Student: What is the target, and where does the antibody sit on it?

Tutor: It is a Fis family transcriptional regulator from Gammaproteobacteria, possibly just one domain. The site combines a strand, several helical stretches and nearby loops.

Student: Here is the target sequence: MKKTDKKHEKAIITALTKVCDQAMETFEGFQWLTHQVDFNDISRSIKVTCVFETRAQVSHFIGSPTGGEKRKEMSRLIQSELKPLGIQLQDSFKQIKFDSEEACLEEHQGKWNHRLGNL

And here is the starting antibody Fv: VH: QVQLVQSGAEVKKPGSSVKVSCKASGGIFVVRGYSWVRQAPGQGLEYLGWIYPLEGETKYNEKFKGRVTITADKSTSTAYMELSSLRSEDTAVYYCARQKPPKYFIIRQIIYWGQGTMVTVSS VL: DVVMTQSPLSLPVTLGQPASISCRSSQSLLDEYGNTYLYWFQQRPGQSPRRLIYKASNRFSGVPDRFSGSGSGTDFTLKISRVEAEDVGVYYCMQLLQFPPTFGQGTKLEIK

Predicted complex (target, then binder):
């Protein structure tokens, strides 16, 4: 990983930590979030996975297939914190994902590295 | 809603052991952290240690190393703290607390406290 | 261990007046990402501690806006803009940067 990539990674972590703090206080069931990124094309590749406790909480949070008001609020929060870094998501619907600890426990024995995979 | 319900008050003699339980309800037990903190009468708060049940990971305050054992029973959603070789200065209210353990860059927070368990050590 | 020092230890206040509690850490509580791991709790008489402030300045959900936190590095302050009768209790600062977490001695707030 290049030295400039480490700088960008630190900046992304700083921004998404702010999102995580706000989400923990705003959205029922929210637990944590993580990102995956290819530094060759940050804006196209960055994927943020927002993790809730239960499958039901995810379903209620995202609402209909086109998303609910809370899903839009989370997406806006993520994008607002990434924008100062020059990161503009190309397709926020595909680049911001929602998942649960319950699903990971049942499907991947709680092993998030297996469930998240590679970009 | 998350609730933490602790076992009842105990009176113990010096040199014995005490095991305090903390039953969690609401949410998924194994994906949360459970901390133990005590408060001697008229005193401040003191951290004992912590467990993450999913992976069985524990961490202990070195002040209590060798005397404190923290365990969890996944089938009953219950965390336990055992303190051995009791002394009169171990007289305190013992609290369990639920926290979110760090994963990736998650911020650790203590979110919920149990009601406390009074442990009195007297001869 | 990180030593947390509160002042004052006893704080009598007239209803409706402001209160200010100081907390000092023996080490900086700032991580490499700019997060400050300083937390405030309130313990009302006969009750368990309850959360007030996270990361020095952020109120937890349900905490009245008369509570505010500030500070950086090693020096932190909790302020109550107008003290109410329900605010009686002991206030603790706590750090979560270094294991083990450590607490200030507590500040007992009481109504004159």
């Amino acid at each position: 990983m290049k030295k400039t990539d480490k700088k960008h990674e630190k900046a992304i972590i700083t921004a998404l930590t702010k999102v995580c703090d706000q989400a923990m206080e705003t959205f029922e069931g929210f637990q944590w979030l993580t990102h995956q990124v290819d530094f060759n094309d940050i804006s196209r590749s960055i994927k943020v996975t927002c993790v809730f406790e239960t499958r039901a909480q995810v379903s209620h949070f995202i609402g209909s297939p086109t998303g609910g008001e809370k899903r839009k609020e989370m997406s806006r929060l993520i994008q607002s914190e990434l924008k100062p870094l020059g990161i503009q998501l190309q397709d926020s619907f595909k680049q911001i994902k929602f998942d649960s600890e319950e699903a990971c426990l049942e499907e991947h024995q709680g092993k998030w590295n297996h469930r998240l995979g590679n970009l | 809603q998350v609730q933490l319900v602790q076992s009842g008050a105990e009176v113990k003699k010096p040199g014995s052991s005490v095991k305090v339980s903390c039953k969690a309800s609401g949410g998924i037990f194994v994906v949360r952290g459970y901390s133990w903190v005590r408060q001697a009468p008229g005193q401040g708060l003191e951290y004992l240690g912590w467990i993450y049940p999913l992976e069985g990971e524990t961490k202990y305050n070195e002040k209590f190393k060798g005397r404190v054992t923290i365990t969890a029973d996944k089938s009953t959603s219950t965390a336990y703290m055992e303190l051995s070789s009791l002394r009169s200065e171990d007289t305190a209210v013992y609290y369990c607390a639920r926290q979110k353990p760090p994963k990736y860059f998650i911020i650790r927070q203590i979110i919920y406290w149990g009601q406390g368990t009074m442990v009195t050590v007297s001869s | 261990d990180v030593v947390m020092t509160q002042s004052p230890l006893s704080l009598p206040v007239t209803l409706g007046q402001p209160a200010s509690i100081s907390c000092r850490s023996s080490q900086s509580l700032l991580d490499e990402y700019g997060n400050t791991y300083l937390y405030w709790f309130q313990q009302r008489p006969g009750q368990s501690p309850r959360r007030l402030i996270y990361k020095a300045s952020n109120r937890f959900s349900g905490v009245p806006d008369r509570f505010s936190g500030s500070g950086s590095g090693t020096d932190f302050t909790l302020k109550i803009s107008r003290v109410e009768a329900e605010d009686v209790g002991v206030y603790y600062c706590m750090q979560l940067l270094q294991f083990p977490p450590t607490f200030g001695q507590g500040t007992k707030l009481e109504i004159k």

How should I read the results?

Tutor: Every structure and every effect on binding here is computed, not measured. Numbering is sequential along each chain. Antibody residues carry VH or VL, and the others belong to the target. Each candidate is made from, and compared with, the working design, the best so far.

Student: What does VH V31L + P101Y + I107A do?

Tutor: It is predicted to bind worse, so the starting design stays. VH Leu31 lies against the target's Glu101 as valine does, and VH position 101 has no steady contact as either proline or tyrosine. Shortening VH Ile107 removes its packing against Thr17. That loss may matter, but the three mutations aren't separated.

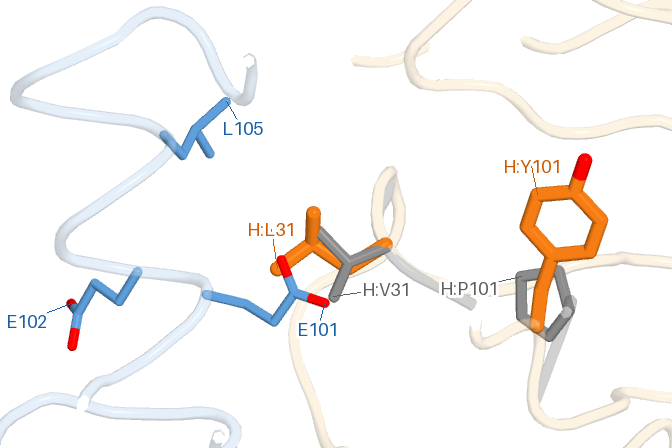
VH V31L and P101Y are shown with Glu101, Glu102 and Leu105, with old side chains in gray, new ones in orange and target residues in blue. Dashes in these pictures mark polar contacts in a single prediction; a bond that most other predictions lack is treated as absent in the text.

Student: And VH I28H + VL Y54L + VL S61F?

Tutor: Predicted affinity is far lower, and the candidate is dropped. In the working design, VH Ile28 rests against Glu53 and Glu102 and makes a backbone hydrogen bond to Glu53. VL Tyr54 lies against Asp21 and Glu25, and VL Ser61 makes a backbone hydrogen bond to Glu25. The mutant can't be placed reliably on the target, so which contacts fail is unknown.

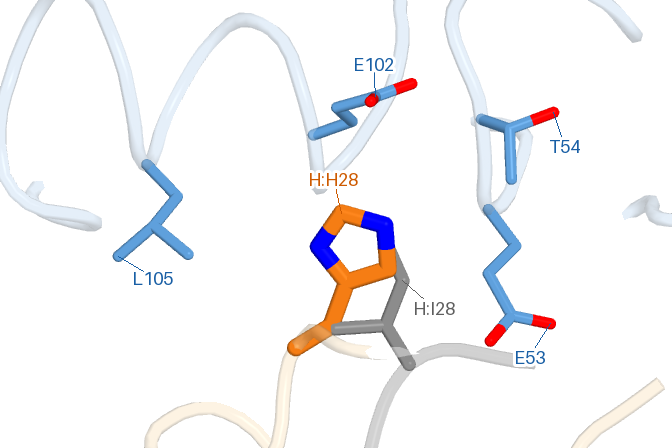
VH I28H is shown with target Glu53, Thr54, Glu102 and Leu105.

Student: What about VH K100P + VL Y33E?

Tutor: This pair is also predicted to bind far worse and is discarded. Beforehand, VH Lys100 leans on Met24, while VL Tyr33 covers Lys10 and Ile13 and makes a backbone hydrogen bond to Thr14. Proline restricts a loop, and glutamate is a poor partner for a greasy isoleucine. Either could hurt, but there is no trustworthy model of the mutant complex to check.

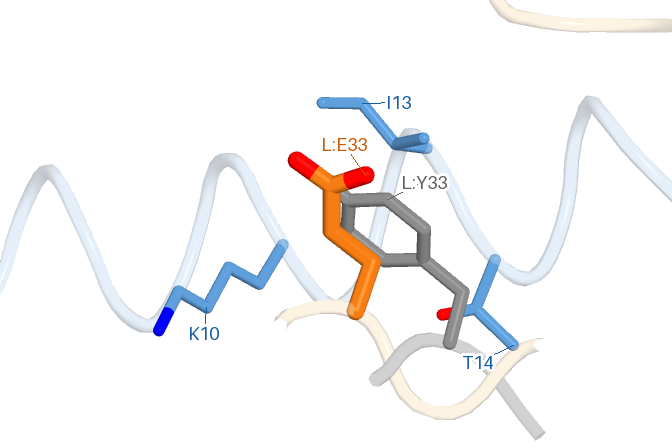
VL Y33E is shown with target Lys10, Ile13 and Thr14.

Student: How does VH G27S + VH K103I + VL F60H fare?

Tutor: Predicted affinity is about the same, so the working design stands. VH position 27 only grazes Glu53 before and after, as VL position 60 does Glu25. VH Ile103 meets Trp32 just as lysine does, which suggests that this contact needs no positive charge.

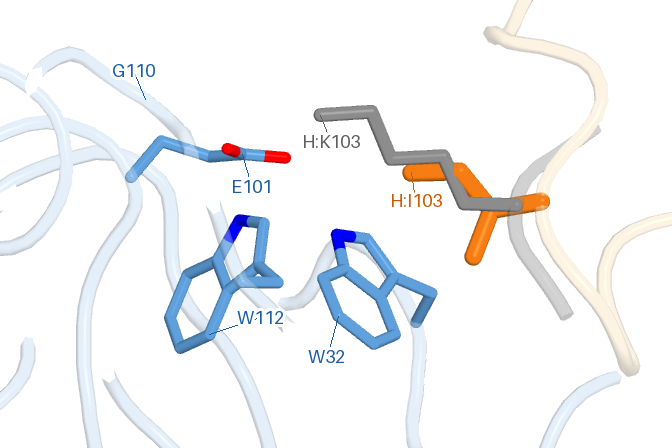
VH K103I is shown with target Trp32, Glu101 and Trp112.

Student: What happens with VH R32Q alone?

Tutor: Predicted binding hardly moves, and arginine stays. Its salt bridge with Glu53 gives way to a hydrogen bond from VH Gln32 to Gln31. Meanwhile VH Arg98 pairs with Glu53, VH Lys100 bonds to Gln31, and VH Ile28 reaches Thr54. These new contacts plausibly offset the loss.

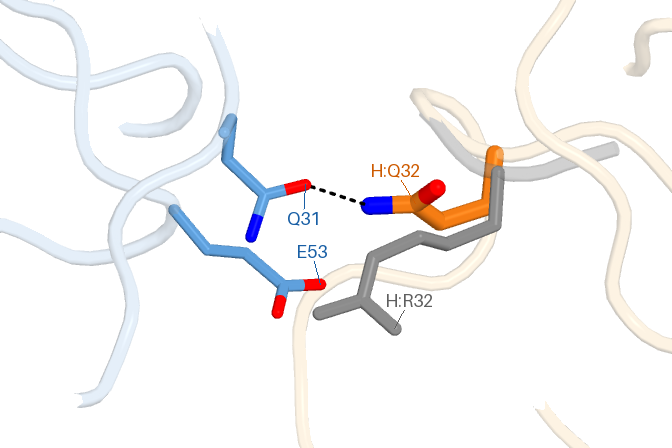
VH R32Q is shown with target Gln31 and Glu53.

Student: And VH I28V?

Tutor: It is predicted to bind about equally well and isn't kept. Valine, one carbon smaller, retains the packing and backbone hydrogen bond at Glu53 but loses Glu102. Elsewhere, VH Arg98 and VH Lys100 gain hydrogen bonds to Gln31. A smaller branched side chain seems adequate here.

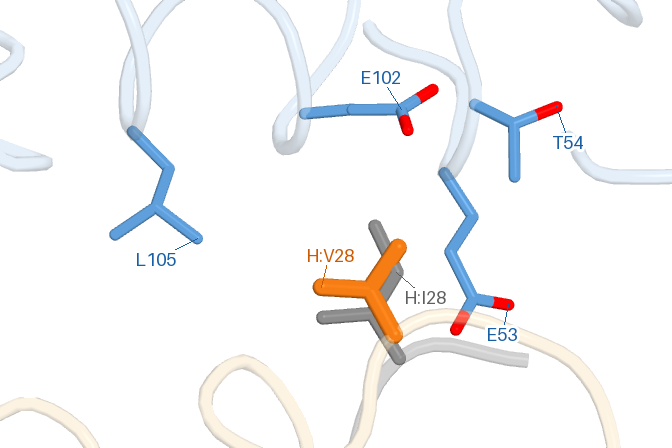
VH I28V is shown with target Glu53, Thr54, Glu102 and Leu105.

Student: What does VH P101Y + P102K give?

Tutor: Higher predicted affinity, so it becomes the working design. Neither proline in this CDR-H3 loop has a steady target contact, nor does the new VH Tyr101. VH Lys102, however, lies against Trp32 and forms a salt bridge with the target's Glu101. Lysine suits such a spot, with a hydrocarbon stem for the ring and a charged tip for the acid. VH Ile107 also gains Cys20 and Met24, and VH Arg98 bonds to Gln31. Removing prolines may let the loop settle differently, so neither mutation gets sole credit.

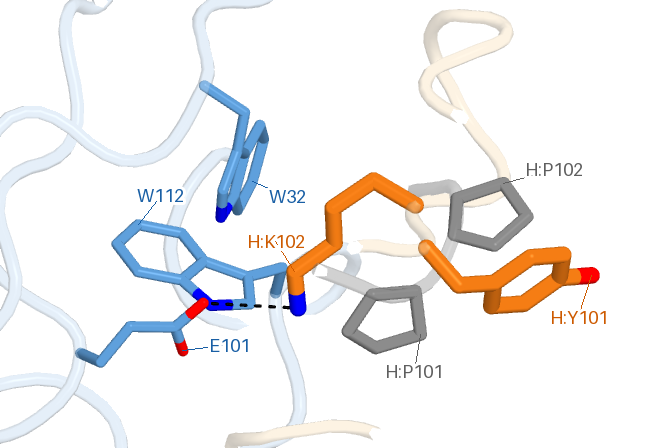
VH P101Y and P102K are shown with target Trp32, Glu101 and Trp112.

Student: How about VL N35Q + K55S + F60N?

Tutor: That candidate is predicted to bind worse and is set aside. VL Gln35 sits more closely against Thr17 than asparagine does, but VL Ser55 gives up lysine's packing and salt bridge with Asp21. VL position 60 remains at the fringe of Glu25. Packing also disappears between VH Phe105 and Thr34, and between VL Glu32 and Lys10. The lost charge pair is a likely cause, though it isn't isolated.

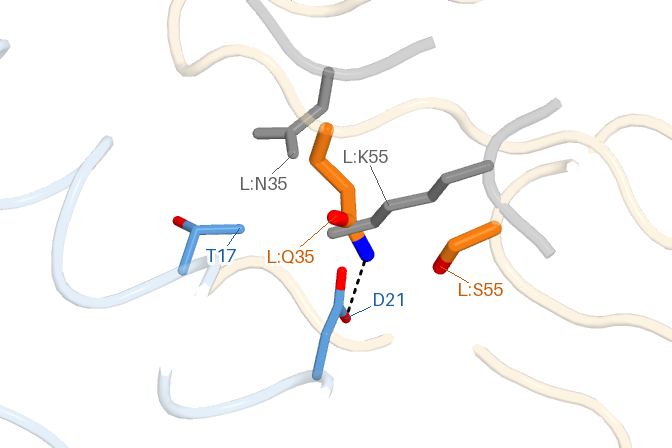
VL K55S and N35Q are shown with target Thr17 and Asp21.

Student: What is the effect of VH F105G?

Tutor: Predicted affinity is lower, so phenylalanine stays. Its ring rests on Leu33 and Thr34 in the target's strand, where glycine holds no steady contact. The hydrogen bonds from VH Arg98 and VH Lys100 to Gln31 go too, as does VH Ile107's contact with Trp32. In this version of the loop, apparently nothing makes up for the ring.

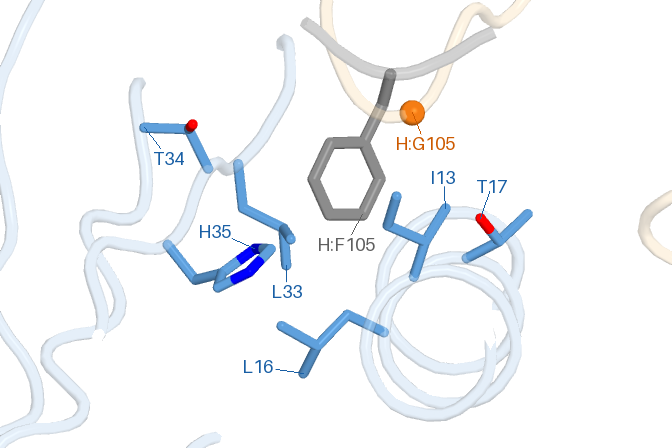
VH F105G is shown with target Ile13, Leu16, Leu33 and Thr34.

Student: And VH Q109D?

Tutor: It is predicted to bind worse and isn't adopted. Glutamine skims Asp21 and Met24, and aspartate only Met24. VH Arg32 gains a hydrogen bond to Gln31, but VH Arg98 loses its own, and VH Lys100 loses one to the backbone of Phe30. A negative charge near Asp21 may be repelled and unsettle the loop.

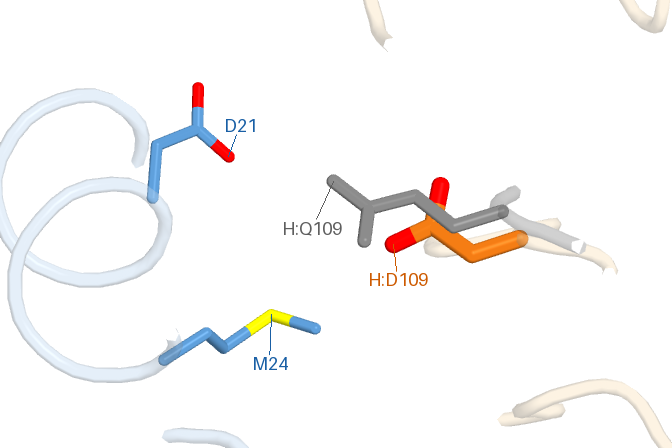
VH Q109D is shown with target Asp21 and Met24.

Student: What comes of VL Y33R + S61M?

Tutor: Far lower predicted affinity, leaving the working design unchanged. The mutations replace the tyrosine that meets Lys10, Ile13 and Thr14, and the serine bonded to Glu25. No dependable arrangement of the complex emerges. Arginine might be repelled by Lys10, or methionine might crowd its surroundings, but both are guesses.

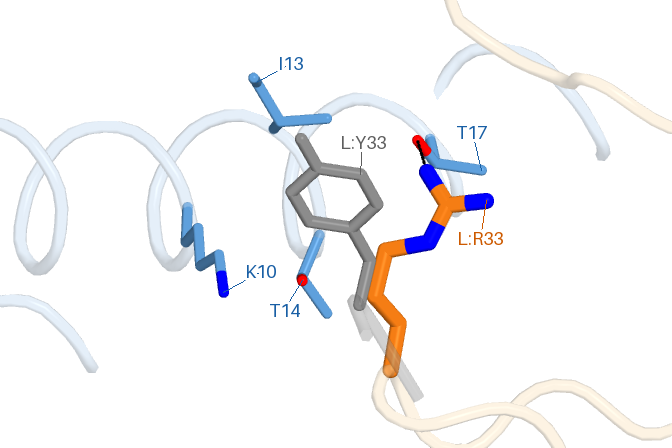
VL Y33R is shown with target Lys10, Ile13, Thr14 and Thr17.

Student: What about VH F105G + I107A + I110T?

Tutor: It is predicted to bind far better and becomes the working design. The mutated residues' own contacts don't explain this. VH Gly105 only brushes Trp32, Leu33 and Thr34, the latter two being the ring's former partners. VH Ala107 trades packing against Cys20, Met24 and Trp32 for faint contacts, and VH Thr110 just reaches Met24, where isoleucine has no steady contact. Elsewhere, VH Ile28 gains Glu101 and Leu105, and VH Arg32 bonds to Gln31 in place of VH Arg98, while VH Lys100 lets go of Met24 and Phe30.

Student: How does that square with VH F105G alone?

Tutor: Its effect seems to depend on its neighbors, and VH I107A likewise appears in an earlier losing candidate. Trimming several bulky side chains together may permit a loop fit that one change cannot, so the credit belongs to the combination.

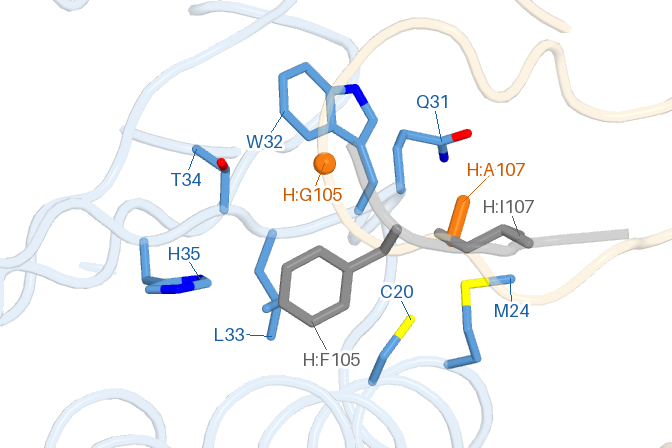
VH F105G and I107A are shown with target Cys20, Met24, Trp32, Leu33 and Thr34.

Student: What does VH G33L do?

Tutor: Predicted affinity is higher, and the mutation joins the working design. Neither glycine nor leucine has a steady target contact there, so the contacts offer no explanation. Leucine might support the antibody's own loops.

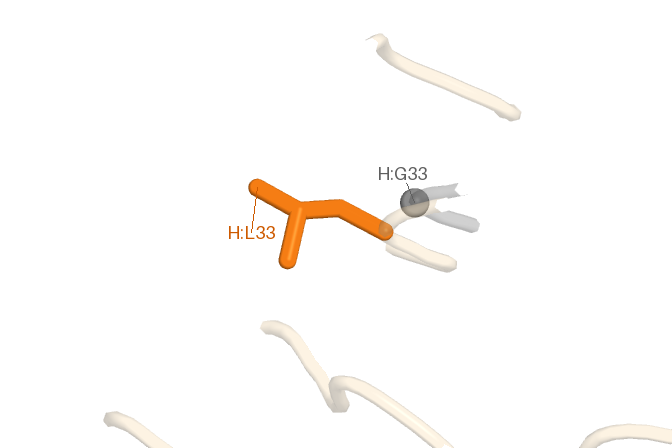
VH G33L is shown, with no target residue near enough to draw.

Student: And VH L33A + VH K100N + VL Q98E?

Tutor: This one is predicted to bind worse and is dropped. VH Lys100 hydrogen-bonds to both the backbone and side chain of Gln31, whereas the shorter asparagine merely grazes Met24. The other two positions have no steady contact before or after, and VL Glu32 gains a salt bridge with Lys10. The cost could come from losing Gln31, shrinking VH Leu33, or adding the acid.

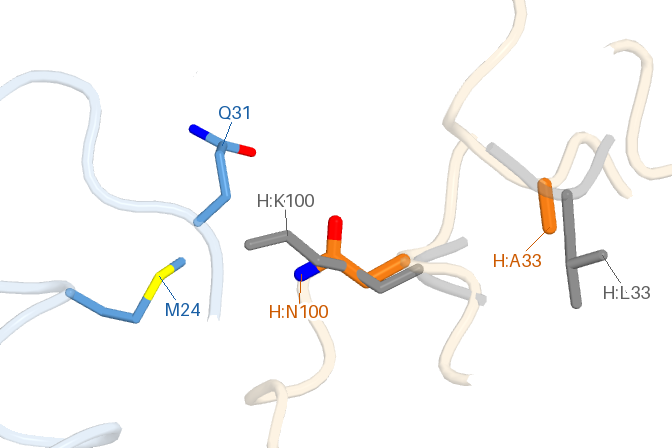
VH K100N and L33A are shown with target Met24 and Gln31.

Student: How does VH R32H compare?

Tutor: It is about level in predicted affinity, so arginine remains. Histidine offers a hydrogen bond to Glu53 in place of the salt bridge and the bond to Gln31. VH Arg108 gains contact with Asp21, while VH Ile28 loses Glu101 and VH Lys100 loses the backbone of Gln31. As with glutamine, a polar replacement appears sufficient.

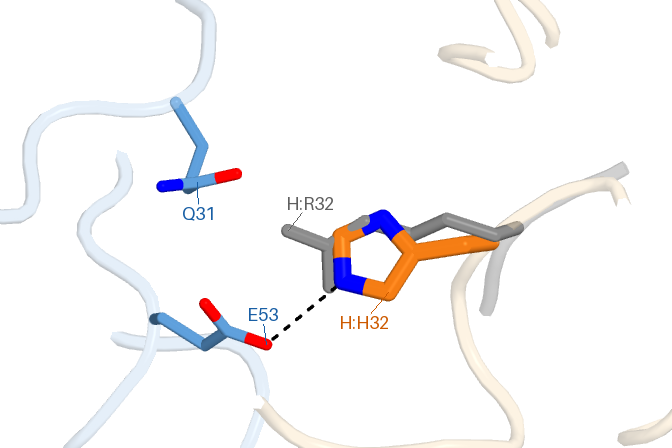
VH R32H is shown with target Gln31 and Glu53.

Student: What about VH K102P + T110V?

Tutor: Predicted binding is essentially unchanged, and neither is kept. VH Lys102 has no steady target contact in this working design, and proline has none either, so the earlier salt bridge seems dispensable in this loop. Valine, similar in shape to threonine, skims Met24 in the same way. VH Lys100 loses a hydrogen bond to Gln31 with no evident net cost.

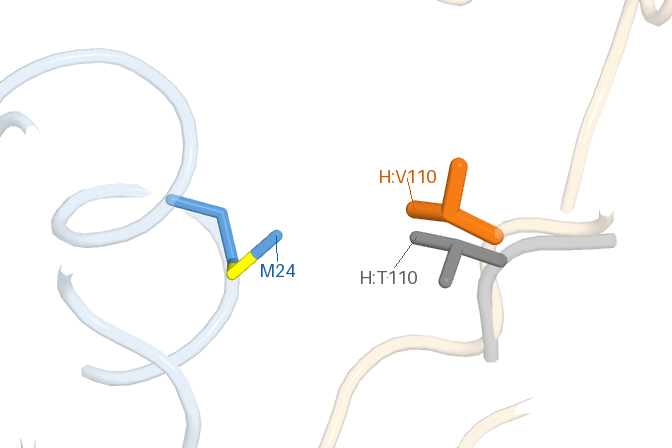
VH T110V is shown with target Met24.

Student: Which design comes out best overall?

Tutor: The one carrying VH G33L + P101Y + P102K + F105G + I107A + I110T. It is predicted to bind far better than the start, and its interface is modelled with confidence. Its sequence is: VH: QVQLVQSGAEVKKPGSSVKVSCKASGGIFVVRLYSWVRQAPGQGLEYLGWIYPLEGETKYNEKFKGRVTITADKSTSTAYMELSSLRSEDTAVYYCARQKYKKYGIARQTIYWGQGTMVTVSS VL: DVVMTQSPLSLPVTLGQPASISCRSSQSLLDEYGNTYLYWFQQRPGQSPRRLIYKASNRFSGVPDRFSGSGSGTDFTLKISRVEAEDVGVYYCMQLLQFPPTFGQGTKLEIK

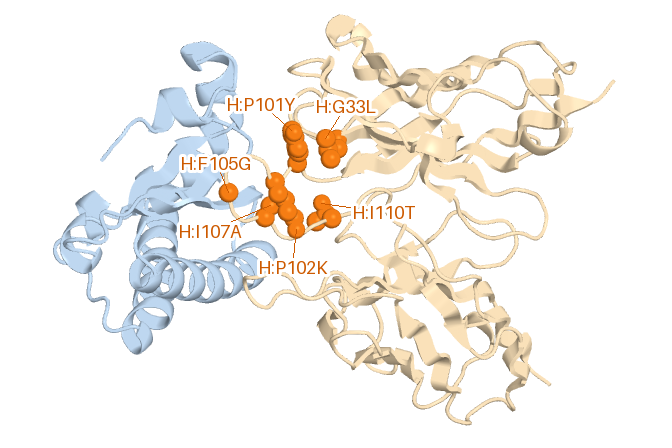
The whole final complex is shown with the target in pale blue, the antibody in pale orange and side chains that differ from the start as orange spheres.

Student: So what does this target want from a binder?

Tutor: The predictions favor a CDR-H3 that fits along the target's strand. Aromatic VH Tyr104 lies against Trp32, Trp112 and Asn113. Hydrophobic VH Ile106 nestles among Ile13, Leu16, Thr17, Cys20 and Leu33, pairing backbones with Leu33, and a long donor, VH Lys100, reaches Gln31. Around them, smaller side chains at VH 105, 107 and 110 are favored as a set, as is leucine at VH 33.

To the sides, aliphatic VH Ile28, VH Val30 and VH Val31 cover Leu105, and aromatic VL Tyr33 covers Lys10 and Ile13. Positive side chains meet the target's acids: VL Lys55 at Asp21, VH Arg108 at Glu25, and VH Arg32 at Glu53, though glutamine or histidine also serves there. VH Glu55 pairs with Lys111. Several of these, including VH Tyr104 and VH Ile106, are never mutated, so their importance is inferred from the modelled structure.

The predictions argue against an acid at VH 109 and against removing the VH Phe105 ring by itself. With less certainty, because the mutations come in groups, they also disfavor a charge at VL 33, a bulky residue at VL 61, and giving up the lysines at VH 100 and VL 55.